Side-chain chemistry of a minibinder against an iron transport ATP-binding protein

The site considered here, on an iron complex transport system ATP-binding protein, poses a mixed chemical problem. Leucines and aromatic rings spread across its helices and loops, flanked by a basic patch and by a loop bearing acidic residues. A binder must cover the nonpolar surface without leaving buried polar groups unpartnered.

The target sequence is: MKLDLQNVKAGYGKLTILHDISVNFVPGEVTALIGQNGCGKSTLLKTIMGFLDLQRGSITLDGRDIRSFHRKKLAQLVSYLPQESYCPDYLTLGQLIELSSYARNSLFSGPSDEDRQYFHEVLEIVGLGDKAHLPVNSLSGGQKQRAWLALVLAQKTDMILLDEPVNHLDVKYQYAILKLVRDLSCELKKTIIVVLHDINLATYFADYVVMLKAGKIHAHGRTQEVVTETNLQQVFGIPAELFIHNGHIICQPYPASAQSVHHMEE

The starting design, a helical minibinder of 82 residues, is: MSSGEYFAILLVRITKEDYEELREKAESGSMSKEKVIRMLEMVLDFLLKLRKIFGDPKENPRVHRMLNELIKKTRDLIEELQ

Folding the sequences together gives this model.
């Protein structure tokens, strides 16, 4: 499934956040969207999902304007995980996952036996297989994040937009979730856009990177072409050293305290 | 926007499309009034469930407004068809 943005301008009321975004995303691959806080990453995802009006430009899915889709049809094609998690006090995990199938099913037919089996599989994948009867609010912060990821997976869409899906999780869950994300593109050819803060997670899990700066595309393409010392300085304002280890780029920033030892001779 | 607010807005927008389809079928006569009423009652029950789950006006004022508007429209249409 091919997502194309052409000269996209968008924001909040009179405030423009995205100034002139032209980019396409490689079908069936994982693209990491990176940039400083406030540069427009979440705004870009919200604009694609139709929560912000286009001030200018176009967004197409397989050549069709994304705004021409009925909401139900779009929800069958694209799923979205926002940055923040919230859950009502009395909703169980099983009830949450069942609500996810509504876009695929008529309100009037309910979930199939195949859907129920898939819900079980999704909960197993995110490590919550035995917790369907628990209230979502009884789960830890990390379990809640995995519960919302399970909701996104249960929608069975070909395109998935993830806004910081691993933020604030223990390292083991960060790696488990991003491995799952990569497996979805490799095995099921899902097109995935993931907003990440950690440059090393982006370089490890994504073959493509889009760098945003001040509401514009700074660079986009294959990870090794986009993640450079020059681009990191220009976008993030950090000096960094890049290494290649086992085919992956590793980024080591220069913290202020590390520079304090340069007075010593070699 | 929270994951809960996003998901609630998604469900309300999809359900609004279901409501609009049913209204059109009743106006055209392509579906019997009795069947449209039963399906609108299912729409209403679902919307009331969503309001209980997501519709706190202090936490989700946008969702609260969207739900109340669609609930009112759904109740009014059921009454009109009876």

All structures and binding outcomes described here are computed predictions, not measurements. The binder meets the target mainly through its first two helices. Each mutant is compared with its parent, the best design up to that point.

The first mutant is S3Y/D18F/F46V. In the parent, binder S3 hydrogen-bonds to the backbone of target E84 and rests on W148, D18 bonds to target K72 and Y102, and F46 covers target L99, Y102 and L107. The binder bearing these edits is predicted to underperform the parent by a wide margin. No reliable pose emerges. Crowding at position 3, a lost salt bridge and reduced nonpolar contact are all plausible causes.

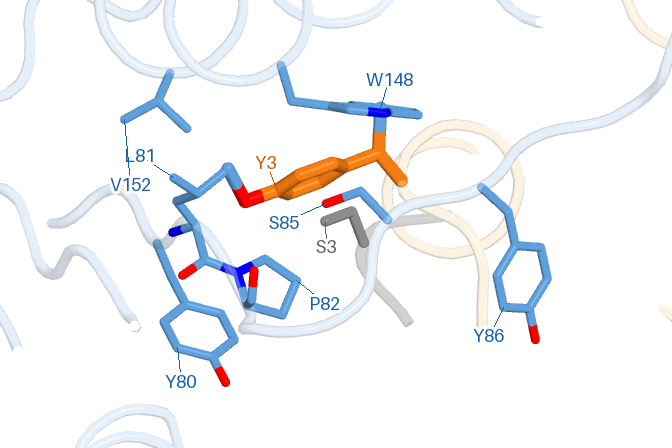
Binder edit S3Y, with the old side chain gray, the new one orange, and target residues including P82, Y86 and W148 blue. Dashes in these pictures mark polar contacts in a single prediction; some don't hold up in repeat predictions, and the text doesn't count them.

S3I/E17T/L22W changes the same serine, along with E17, which hydrogen-bonds to the backbone of target R71 and K72, and L22, which only grazes target F108. In predicted binding, the advantage goes heavily to the parent. The mutant cannot be placed with confidence. Isoleucine lacks a hydroxyl and threonine lacks glutamate's reach, but no single edit can be blamed.

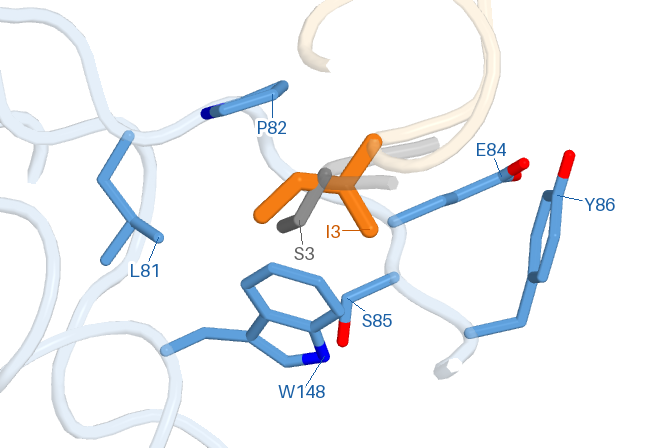
Binder edit S3I beside target E84, Y86 and W148.

Y6S/R13L replaces a tyrosine lying against target F51, Y80 and P82, and an arginine touching target F51 and R71. Given these edits, modelled binding drops. The pose is again uncertain, though losing the aromatic ring may cost more than is gained by removing a positive charge beside target R71.

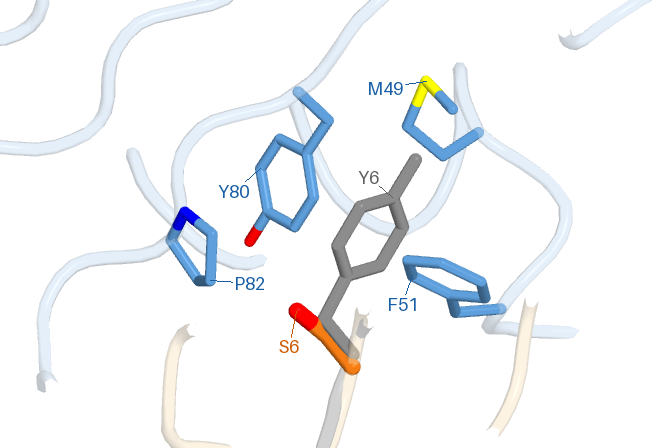
Binder edit Y6S among target M49, F51, Y80 and P82.

S2N alters a loop residue that touches target E84 and Y86. This binder outperforms the parent in the prediction, and the edit is kept. N2 has the same neighbours, while binder S3 gains hydrogen bonds to target W148 and the Y86 backbone, and binder K52 loses its backbone hydrogen bond to target Y90. The benefit may be indirect, through better seating of the adjacent serine.

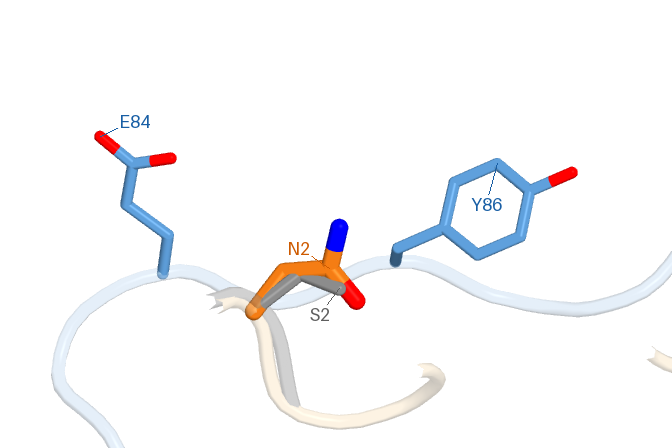
Binder edit S2N beside target E84 and Y86.

In F7L/F46M/K52I, the outgoing F7 sits among target L96, L99, W148 and L151, F46 covers target L99, Y102 and L107, and K52 leans on target Y90. The computed comparison strongly favors the parent. No dependable pose is found. Both phenylalanines give way to more flexible side chains, which may fill this broad nonpolar surface less well.

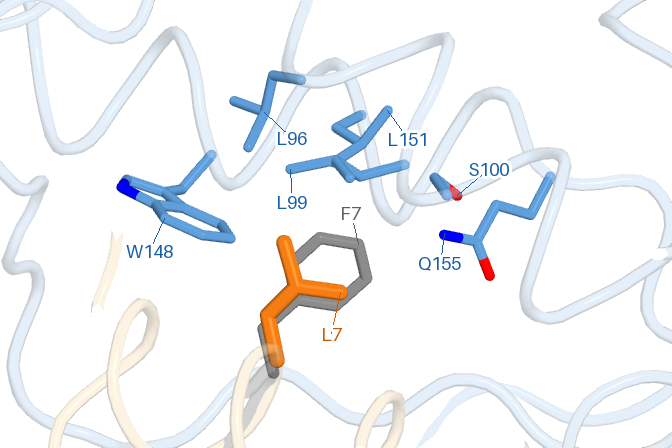
Binder edit F7L among target L96, L99, W148 and L151.

G4A/R13E/M39K edits a glycine scarcely reaching target Y86 and W148, the arginine beside target R71, and a methionine on target F108. Predicted binding rises, and this mutant becomes the parent. A4 now rests on both rings, E13 forms a salt bridge with target R71, and K39 still touches target F108. Binder L10, L11 and F54 gain contacts, while I9 leaves target F51. Turning repulsion into attraction and filling a small gap could both help, although their shares are unresolved.

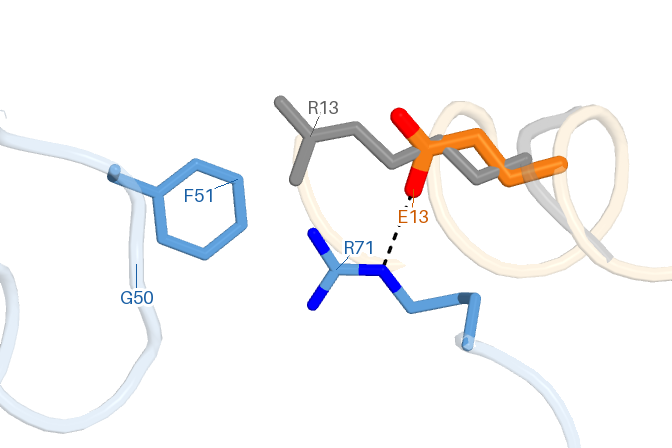
Binder edit R13E near target G50, F51 and R71.

K52R/I53P replaces a lysine that now has no stable target contact and an isoleucine lying on target P88 and L91. The resulting binder is predicted to fall far short of the parent. R52 finds no partner, and P53 keeps target P88 but exchanges L91 for a backbone contact with D89. Binder F54 also leaves target L99, suggesting a shift at the end of the second helix.

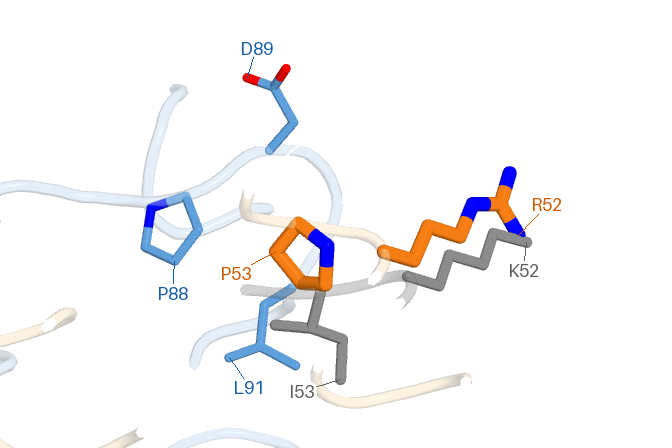
Binder edits I53P and K52R near target P88, D89 and L91.

S32P/I53P pairs the same isoleucine replacement with an edit to a loop serine that does not engage the target. The predicted advantage lies with the parent. Here P53 touches both target P88 and L91, yet binder F54 again loses target L99. P32 makes no lasting contact, so any effect it has may come from restricting the binder's backbone.

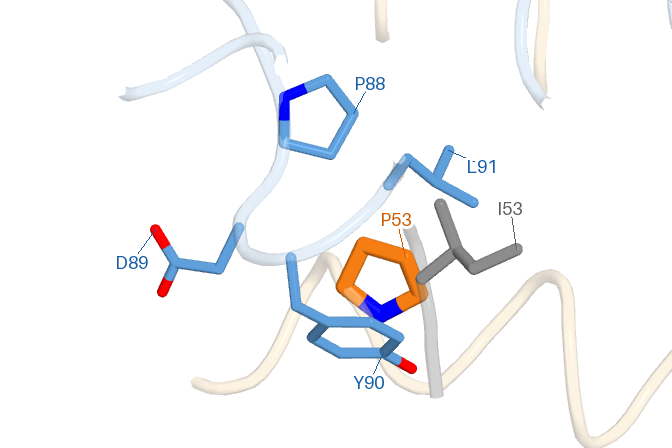
Binder edit I53P beside target P88, D89, Y90 and L91.

E13F removes the glutamate paired with target R71. With this single edit, computed binding drops. Phenylalanine still lies against the arginine, but the salt bridge is gone, as is binder L10's contact with that residue. Position 13 therefore seems to benefit more from complementary charge than from nonpolar bulk.

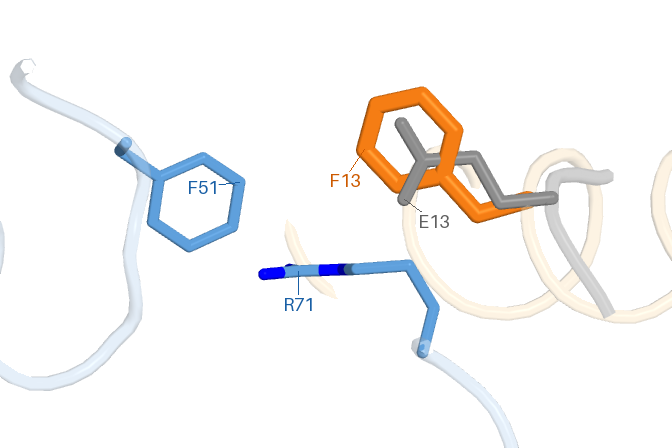
Binder edit E13F beside target F51 and R71.

S3T/V43M/E59D alters the serine bonded to target E84, Y86 and W148, a valine on target L107 and F108, and a glutamate hydrogen-bonded to target Y86. This binder is expected to underperform the parent greatly. T3 bonds to target E84 but no longer to Y86 or W148, M43 retains only target L107, and D59 disengages. Binder A4 and F7 both lose target W148, so the extra methyl at position 3 may displace the helix, although the other edits could also contribute.

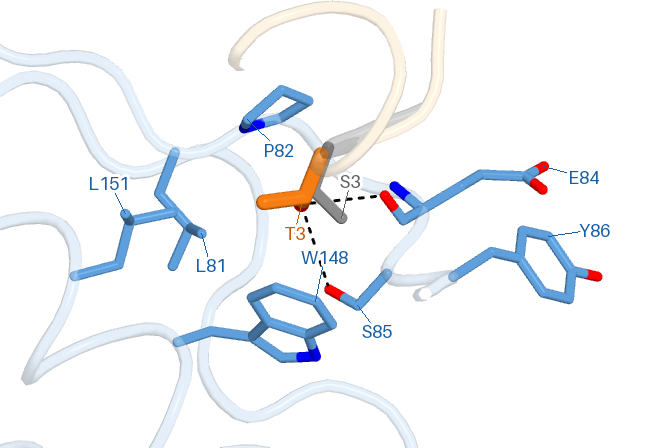
Binder edit S3T among target P82, E84, Y86 and W148.

S3H changes that hydrogen-bonded serine alone. In modelled binding, the parent has the advantage. Histidine touches more of the target, including L81, P82 and S85, and bonds to the P82 and E84 backbone, but gives up the hydrogen bonds to Y86 and W148. A precise fit for a small hydroxyl would explain this and agrees with the tyrosine, isoleucine and threonine mutants.

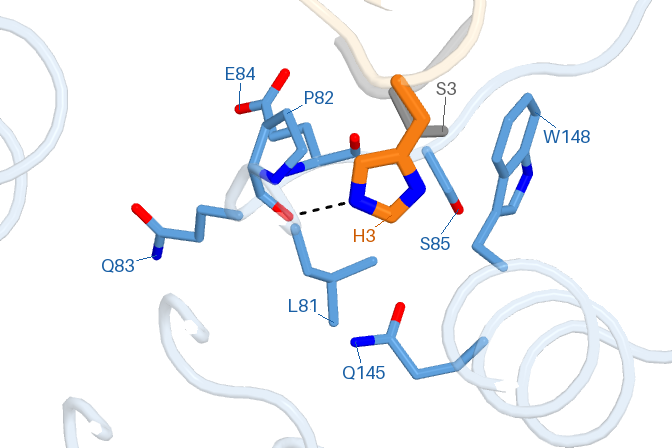
Binder edit S3H among target L81, P82, E84, S85 and W148.

I53P/L67A revisits the isoleucine on target P88 and L91 and shortens a third-helix leucine outside the interface. Predicted binding rises, and both edits are carried forward. P53 keeps both neighbours, binder K52 regains target Y90, and binder F54 reaches target L91. A67 stays off the target. Since the same proline appears in two poorer mutants of this parent, its companion edit seems to matter, but the contacts do not explain how L67A would act.

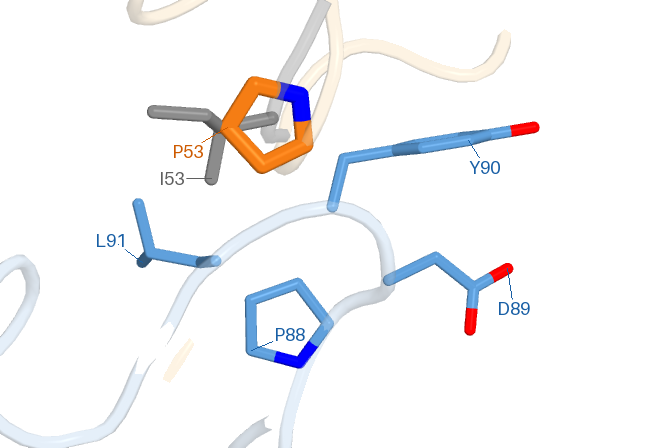
Binder edit I53P with target P88, Y90 and L91.

M1Q/I14S/E17R replaces a methionine on target F51, an isoleucine against target K72 and A103, and the glutamate bonded to the backbone of target R71 and K72. The binder bearing them fares far worse than the parent in the prediction, and no trustworthy pose results. Arginine cannot accept those hydrogen bonds and brings positive charge to a basic patch, while serine removes nonpolar surface. Either could contribute.

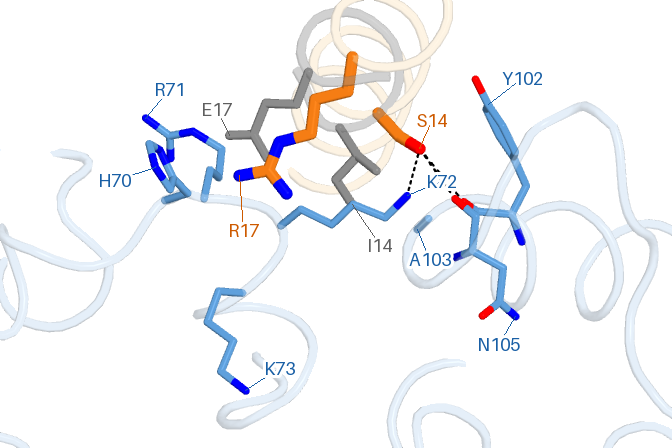
Binder edits I14S and E17R near target H70, R71, K72 and A103.

K49Y/E59K/K73E changes three residues that lack persistent target contacts in the current parent. The predicted advantage goes to the mutant, which is retained. Y49 settles on target L91, K59 forms a salt bridge with target D89, and binder L50 meets target L99, while E73 remains outside the interface. The added packing and the charge pair are plausible reasons, though neither is tested alone.

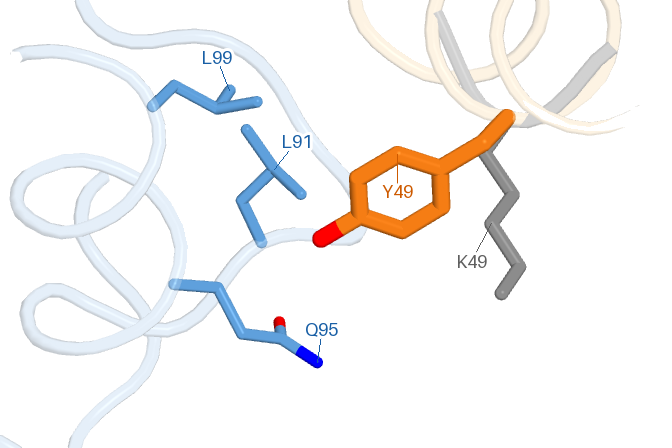
Binder edit K49Y near target L91, Q95 and L99.

This mutant is the best design overall, carrying S2N/G4A/R13E/M39K/K49Y/I53P/E59K/L67A/K73E. Its interface is modelled with confidence, and it is predicted to bind far better than the starting design.

Its sequence is: MNSAEYFAILLVEITKEDYEELREKAESGSMSKEKVIRKLEMVLDFLLYLRKPFGDPKKNPRVHRMANELIKETRDLIEELQ

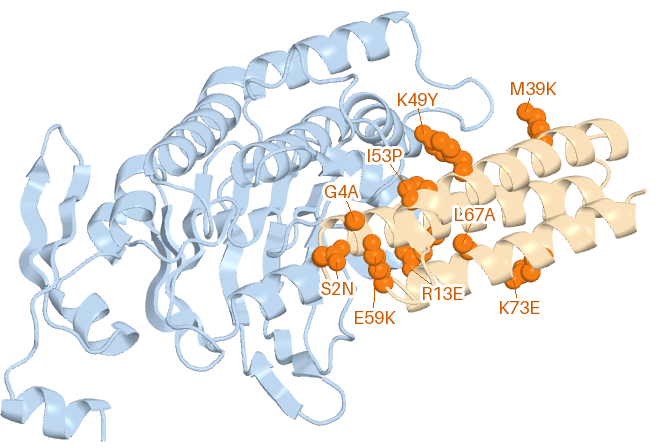
The final complex, with the target pale blue, the binder pale orange and side chains that differ from the start shown as orange spheres.

The predictions favor a binder whose first helix begins with a close fit: asparagine at position 2, serine at 3 to bond with target W148 and the adjoining loop backbone, and a small alanine at 4. Binder Y6, F7 and F46 cover the nonpolar centre, with I14 at its edge. Mutants that trim these side chains all fare worse, although each also carries other edits.

At the margins, the predictions favor acidic binder residues at 13, 17 and 18 facing target R71 and K72, and, less certainly, lysine at 59 opposite target D89 and tyrosine at 49 on target L91. Proline at 53 suits only some backgrounds. The changes to avoid are added bulk at position 3, loss of the central aromatic rings, and removal or reversal of the negative charge facing the basic patch.